# Side-chain substitutions in a minibinder for a Staphylococcus BRO-N protein

The target was a BRO-N domain-containing protein from Staphylococcus.

Target sequence: MIKQIFNDKEIRFIEKEDEYWAVAGDVAKVLGYSHTPHMTRLLDESEKAVHNVVTVKGKQNAVIILEIGIYEAIWNSRRDEAQEF

Starting minibinder sequence: SRERVVRRYQKRIALAKAAGRFYEKNGRLPSPRTFRRVAYGSANDEESKELDRLSEEEYESLEEFVKKMSIEELLSYSISVIKEFFDIFRKLQ

In silico complex, binder last:
Amino acid sequence: MIKQIFNDKEIRFIEKEDEYWAVAGDVAKVLGYSHTPHMTRLLDESEKAVHNVVTVKGKQNAVIILEIGIYEAIWNSRRDEAQEF
Amino acid sequence: SRERVVRRYQKRIALAKAAGRFYEKNGRLPSPRTFRRVAYGSANDEESKELDRLSEEEYESLEEFVKKMSIEELLSYSISVIKEFFDIFRKLQ
């Protein structure tokens, strides 16, 4: 697991199949999505997966996304689905 | 392997930089569909072929630079490129 800072927020990257995938919840916080599923439901199935991530509360399943999914989430961040509720 | 990871990031960084150059040339970003077409190797229309050509140029220019990077340095560089893209997008709204 590799951690990177983006706009003073941390994004976790997980190695899977010779690829680094971003933890979707971390990306959603950086991009201003109020709910992570609002971001990830717009992404192609090939760009997301579920992965076990270690947290302070133990291991939890989390959605991870490819870097291309980050770019798509940026493009989609001005749609109604990305607005706060 | 390290080499496979480096080549994947080199390709992705190249595409993102090419999108920036596309913006500089055309006054607009490529569409998200065009970006996906180039990323997945199906550049079949005029816009995606232009982006693909720019991406190939950026890929070649990155060769010597990325060969000396650690994986963490390469990821950090990729994130900086994503941030530049985000900043362009924010300006366009």

All structures and binding outcomes described here were predicted by computation rather than measured.

1. The first variant carried R8T, in the binder's first helix. R8 had formed a salt bridge with target E19, rested against D18 and hydrogen-bonded to the backbone of E17 and D18. The substitution was computed to be neutral, so the starting design remained the running best. The much shorter threonine only grazed target E19. The arginine's contacts probably added little net benefit, as is common for polar interactions that compete with water.

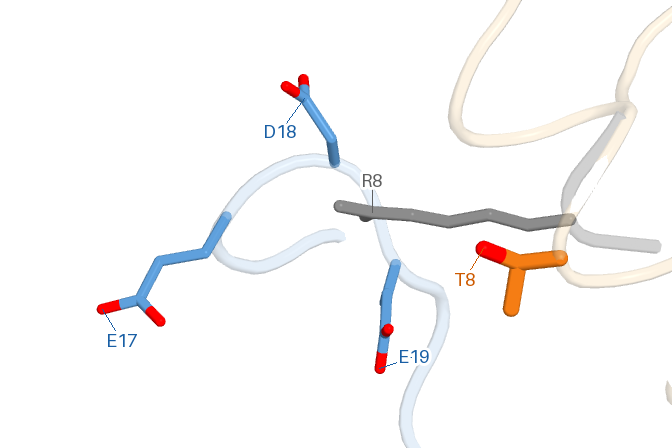
Binder R8T beside target E17, D18 and E19, with the old side chain in gray, the new one in orange and target residues in blue. The close-ups each come from a single predicted structure, whose polar contacts are dashed; the text counts only contacts that most of the models share.

2. L29F+K83S changed a binder loop leucine that brushed target W75 and a helix 4 lysine that lay against target F6. Affinity was expected to stay about the same, and neither substitution was kept. F29 found no lasting contact with the target, while S83 still reached target F6, so the pair seemed to add or remove little.

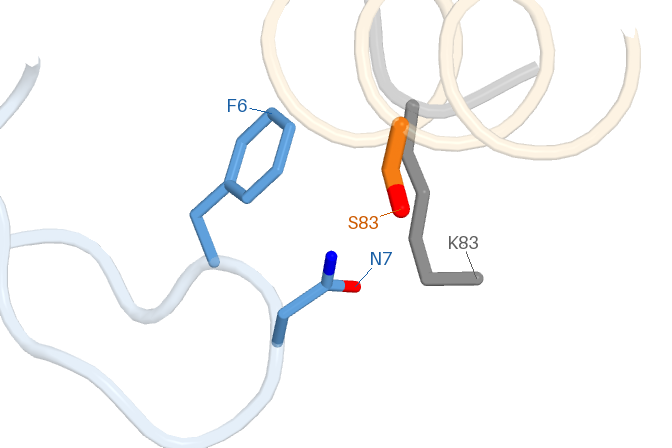
Binder K83S with target F6 and N7.

3. R12Y replaced a helix 1 arginine that formed a salt bridge with target E19. This was computed to be favorable, and the variant became the running best. Y12 lay against target E67, and binder A39 gained contact with target I68, although binder R8 lost its hydrogen bond to the target D18 backbone. Tyrosine's particular fit beside E67, together with the added packing nearby, may have been worth more than the lost ion pair.

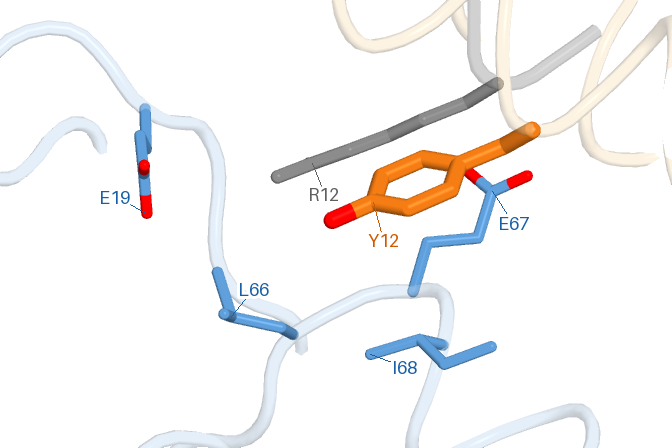
Binder R12Y among target E19, L66, E67 and I68.

4. In helix 4, I79M altered an isoleucine that sat on the target strand residues Q4, F6 and F13. No appreciable change in affinity was expected, and the running best kept I79. Methionine met the same three residues, suggesting that this patch could accept a flexible hydrophobic chain as readily as a branched one.

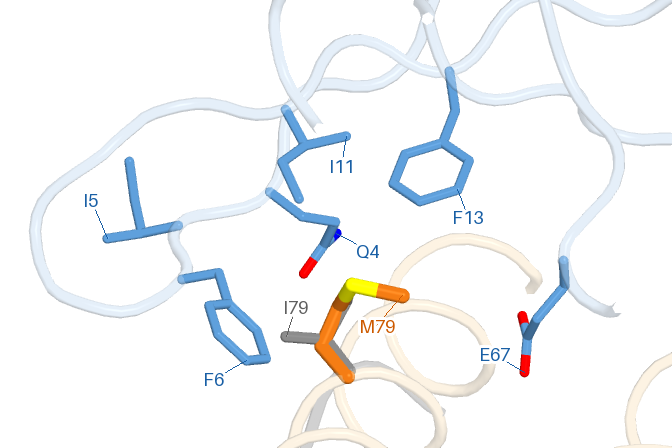
Binder I79M with nearby target residues, including Q4, F6 and F13.

5. L75F put an aromatic ring in place of a helix 4 leucine nestled among target I2, Q4, F13 and Y20. The substitution was expected to reduce affinity and was dropped. F75 kept all four neighbors, and new hydrogen bonds joined the binder P30 backbone to target W75 and binder K83 to the target I5 backbone. However, binder V5 and Y9 both lost their hold on target Y20. The bulkier ring may have disturbed the way helix 1 met that tyrosine.

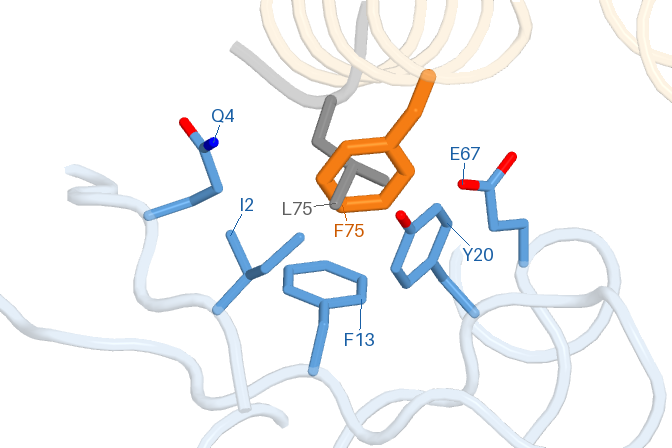
Binder L75F among target I2, Q4, F13, Y20 and E67.

6. I71L exchanged a helix 4 isoleucine, which leaned on target Y20, for its isomer. The exchange was computed to be unfavorable, so I71 stayed. Leucine scarcely reached Y20, and binder A39 lost contact with target I68. Because the two side chains have the same size and similar hydrophobicity, the position of the branch probably mattered.

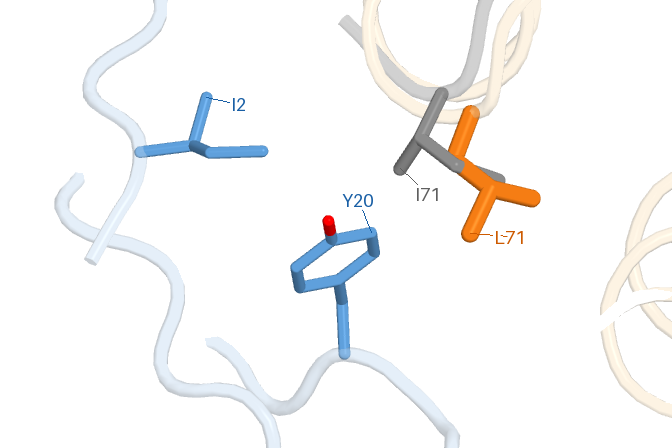
Binder I71L next to target I2 and Y20.

7. R36H+I82G changed two binder helices at once. R36, in helix 2, had formed salt bridges with target D44, E47 and E72, while I82, in helix 4, had fitted among target F6, E67, I70 and Y71. The pair was computed to be strongly unfavorable and was discarded. H36 offered only a hydrogen bond to target E72, and G82 hardly met target Y71 and I74. New contacts elsewhere, such as binder Y12 on target Y71, did not compensate. Lost charge pairing, an emptied hydrophobic site and glycine's poor helix propensity could all have contributed, but their shares could not be separated.

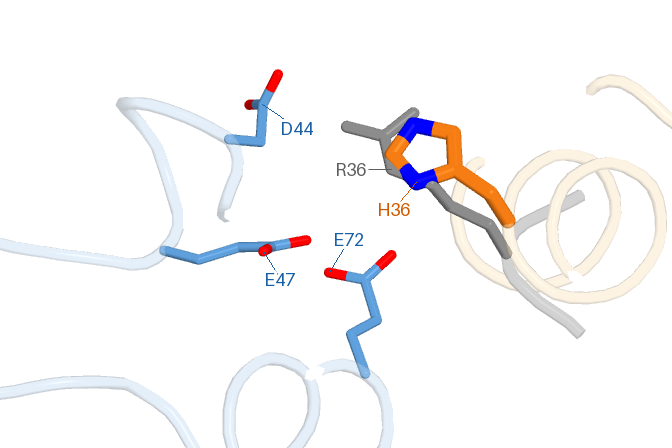
Binder R36H facing target D44, E47 and E72.

8. In S1A+F86P, the binder's N-terminal serine had hydrogen-bonded through its backbone to target D18, and the helix 4 phenylalanine had covered target F6, L31 and I74. This variant was expected to reduce affinity greatly, and the running best stood. A1 only skimmed D18, P86 had no stable target contact, and binder F89 came away from target I74. Proline lacks the amide hydrogen needed within a helix, which made it the likelier cause, although it was not tested alone.

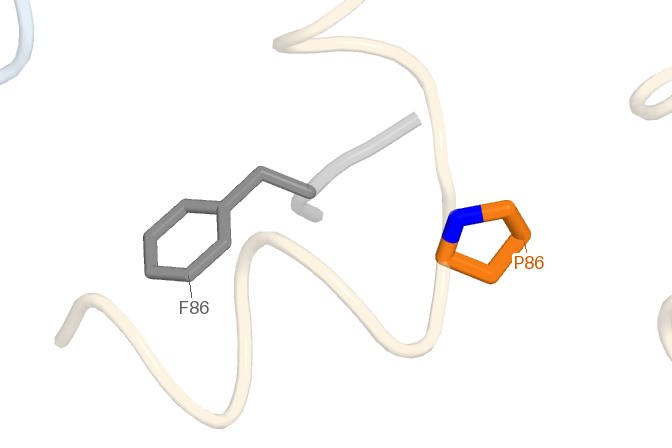
Binder F86P, with the previous binder superimposed on the new pose.

9. F86Y+F89H changed two helix 4 phenylalanines, the first touching target F6, L31 and I74, and the second target I74 and W75. Together they were expected to enhance affinity, and both joined R12Y in the running best. Each new ring preserved the old one's packing, and H89 added a hydrogen bond to the target I74 backbone, while binder A39 lost contact with target I68. Adding a polar bond without giving up ring packing was a plausible reason, but neither substitution could be credited individually.

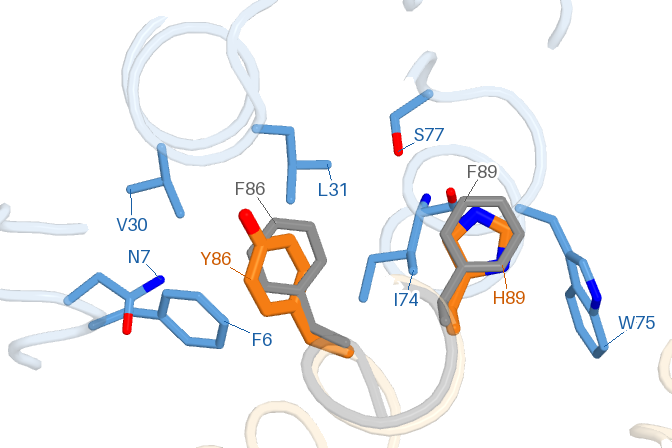
Binder F86Y+F89H with surrounding target residues, including F6, L31, I74 and W75.

10. F35A trimmed a helix 2 phenylalanine that spanned target I68, Y71 and W75. It was computed to be highly unfavorable, and F35 was retained. Alanine reached only W75. New hydrogen bonds from the binder P30 backbone to target W75 and from binder H89 to the target S77 backbone did not offset the loss. The ring apparently filled a hydrophobic space that a methyl group could not.

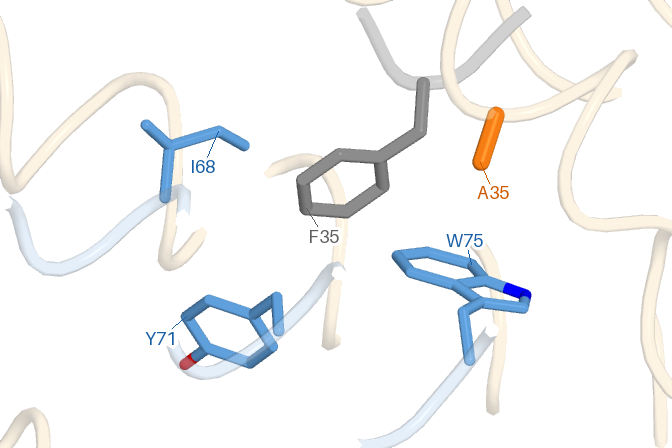
Binder F35A against target I68, Y71 and W75.

11. Y86I replaced the recently introduced tyrosine, which rested on target F6, L31 and I74. The computed effect was about neutral, and Y86 stayed. Isoleucine held F6 and I74 but not L31. Elsewhere, binder A39, I71 and E72 gained contacts with target I68, I2 and Q4, respectively, and binder I82 lost target E67. Hydrophobic bulk at position 86 seemed sufficient, even without a ring or a hydroxyl.

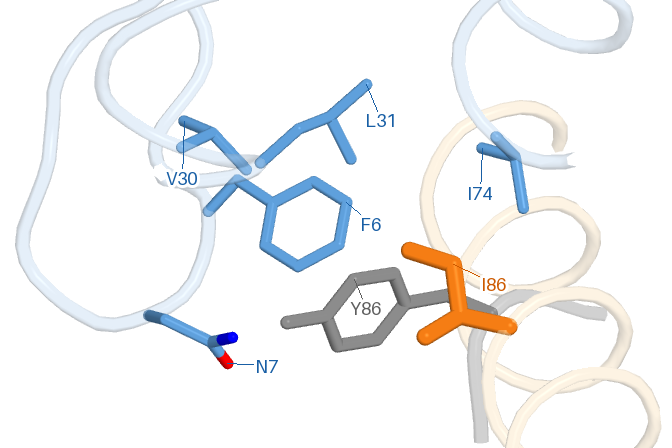
Binder Y86I near target F6, N7, V30, L31 and I74.

12. Y12N+K83Q introduced two amides, where binder Y12 had lain against target E67 and binder K83 against target F6 and N7. The pair was expected to leave affinity essentially unchanged and was not carried forward. N12 hydrogen-bonded to E67, while Q83 stayed on F6 and hydrogen-bonded to N7. These bonds may have made up for the missing ring, though opposing effects of the two substitutions could also have cancelled.

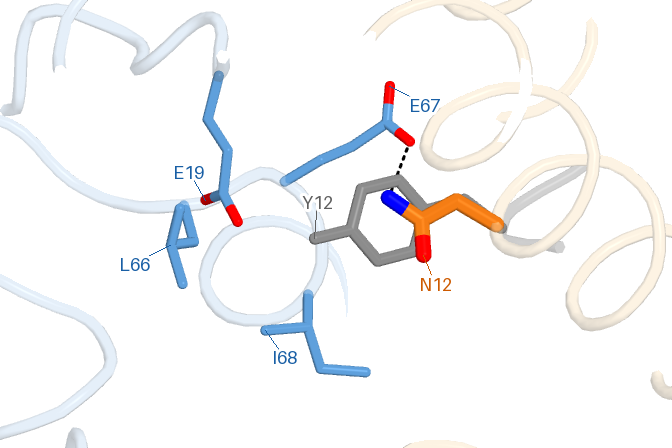
Binder Y12N with target E19, L66, E67 and I68.

13. Y12H changed the same binder tyrosine beside target E67, this time alone. The result was computed to be strongly unfavorable, leaving Y12 in place. Histidine actually hydrogen-bonded to target E67 and touched both E67 and I68, so its own contacts did not explain the outcome. Binder P30 and R36 also gained hydrogen bonds, but binder S1 lost its bond to target D18, and binder V5 and Y9 no longer packed against target Y20. Those losses suggested that helix 1 had settled less well on the target.

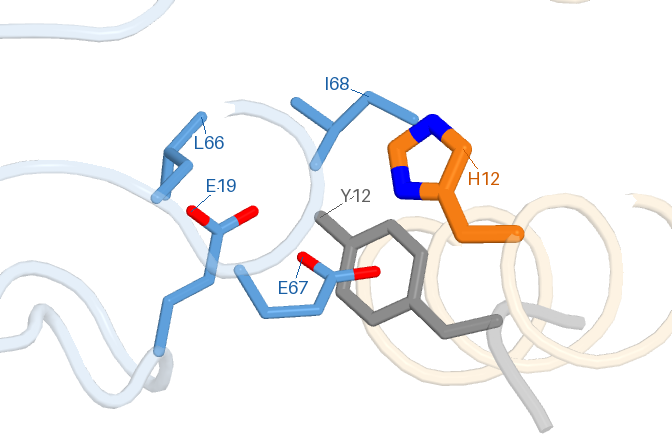
Binder Y12H alongside target E19, L66, E67 and I68.

14. I79V shortened the binder isoleucine lying on target Q4, F6 and F13. It was computed to be neither favorable nor unfavorable, and the running best was unchanged. Valine reached all three residues, so isoleucine's extra carbon appeared dispensable.

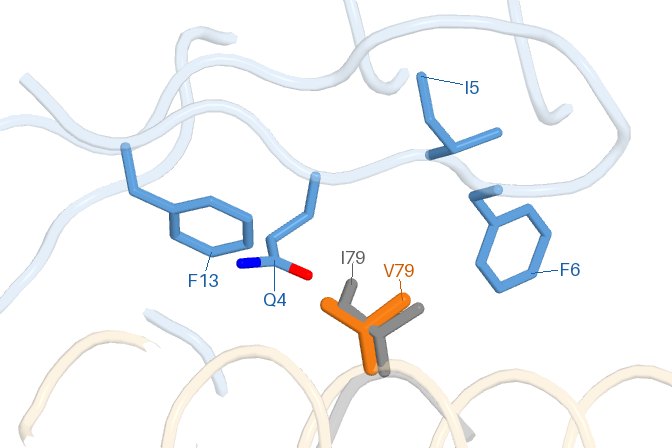
Binder I79V over target Q4, I5, F6 and F13.

15. I79L moved the branch point of that same isoleucine over target Q4, F6 and F13. Expected affinity was about level, and I79 again stayed. Leucine kept these partners, and the binder E72 backbone gained a hydrogen bond to target Q4. Taken with methionine and valine, this suggested that position 79 was much less sensitive to side-chain shape than binder position 71.

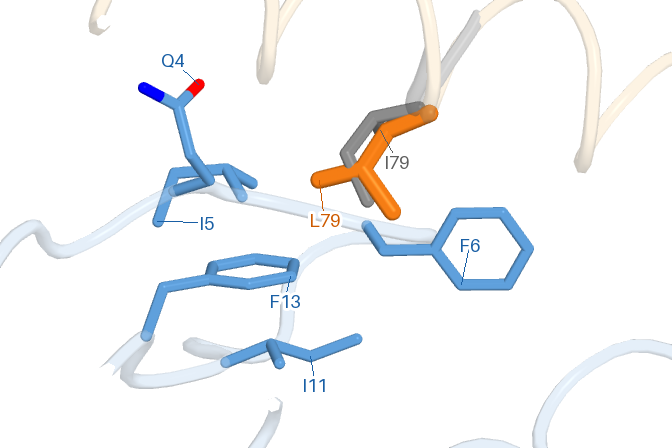
Binder I79L with target Q4, I5, F6, I11 and F13.

16. Y9Q replaced a helix 1 tyrosine that touched target Y20 and E67 and hydrogen-bonded to the Y20 backbone. The substitution was expected to enhance affinity and entered the running best. Glutamine gave up Y20 and instead hydrogen-bonded to E67. Binder R4 gained packing against target D18, and binder Y12 and A39 against target I68. A slimmer side chain with a donor suited to the glutamate may have let its neighbors seat more closely.

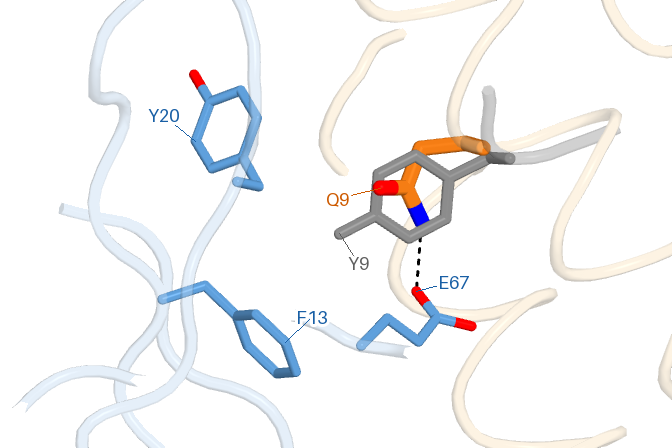
Binder Y9Q near target F13, Y20 and E67.

17. Y12H+S78P altered the binder tyrosine now resting on target E67 and I68, along with a helix 4 serine in light contact with target E67 and Y71. The combination was expected to reduce affinity sharply and was rejected. The binder could not be placed reliably on the target, so no new contacts could be read. Y12H had already been very unfavorable alone in an earlier background, and a proline inside helix 4 may have added to the damage.

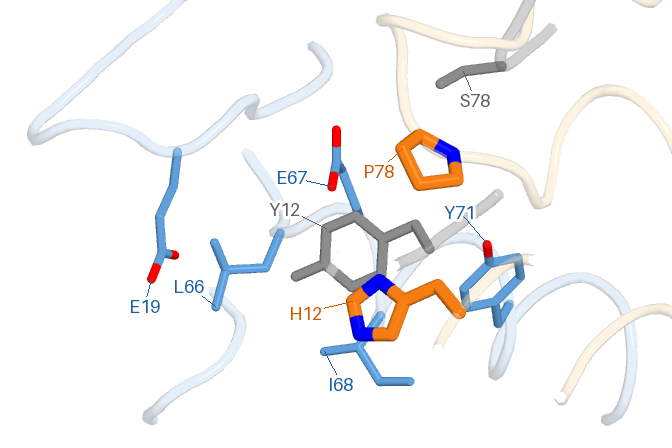
Binder Y12H+S78P with target E19, L66, E67, I68 and Y71.

18. S31I+R36K changed a binder loop serine that just reached target W75 and the helix 2 arginine paired with target D44, E47 and E72. The variant was computed to be roughly neutral and was not adopted. I31 remained at the fringe of W75. K36 kept the salt bridges to D44 and E47 and lay against target I68 and E72. Preserving a long, positively charged side chain probably satisfied this acidic cluster.

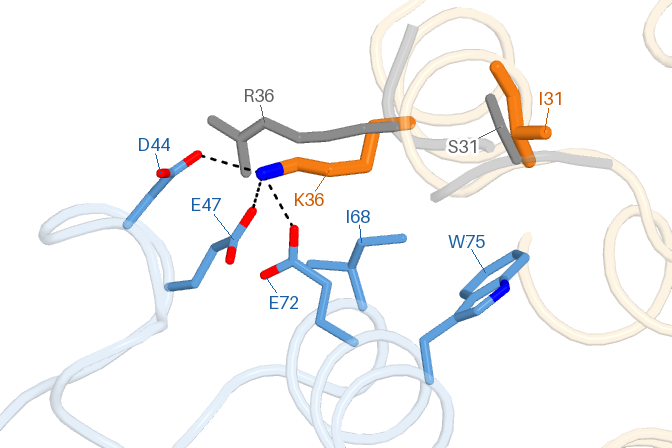
Binder S31I+R36K with target D44, E47, I68, E72 and W75.

The overall best design was variant 16, which carried Y9Q+R12Y+F86Y+F89H. It was computed to be far more favorable than the starting design, and its interface was predicted with confidence.

Final sequence: SRERVVRRQQKYIALAKAAGRFYEKNGRLPSPRTFRRVAYGSANDEESKELDRLSEEEYESLEEFVKKMSIEELLSYSISVIKEFYDIHRKLQ

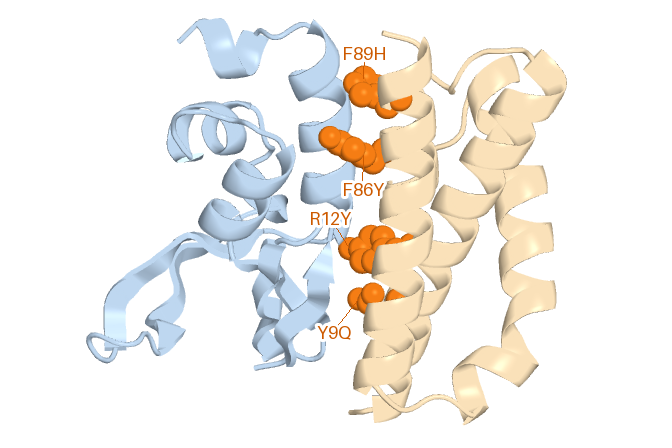
The whole final complex, with the target in pale blue, the binder in pale orange and the side chains of Y9Q+R12Y+F86Y+F89H as orange spheres.

Against this target, the predictions favored a broad hydrophobic face built from binder helices 2 and 4. The clearest single requirement was bulk at F35, against target I68, Y71 and W75. Binder I82 and F85 covered adjoining surface, although I82 was changed only in a pair and F85 never. Near target Y20, shape mattered: isoleucine was preferred to leucine at binder position 71, and leucine to phenylalanine at 75. Binder position 79 accepted isoleucine, methionine, valine or leucine, and 86 accepted tyrosine or isoleucine about equally.

Around that face, the predictions favored well-placed polar groups. These were binder Q9 and Y12 beside target E67, arginine or lysine at binder position 36 facing target D44, E47 and E72, and binder H89, introduced with Y86, bonding to the target I74 backbone. The contacts of binder R8 appeared expendable. The predictions argued against histidine at binder position 12 and against stripping large side chains from the hydrophobic face. On the evidence of paired substitutions only, they also disfavored proline or glycine within helix 4.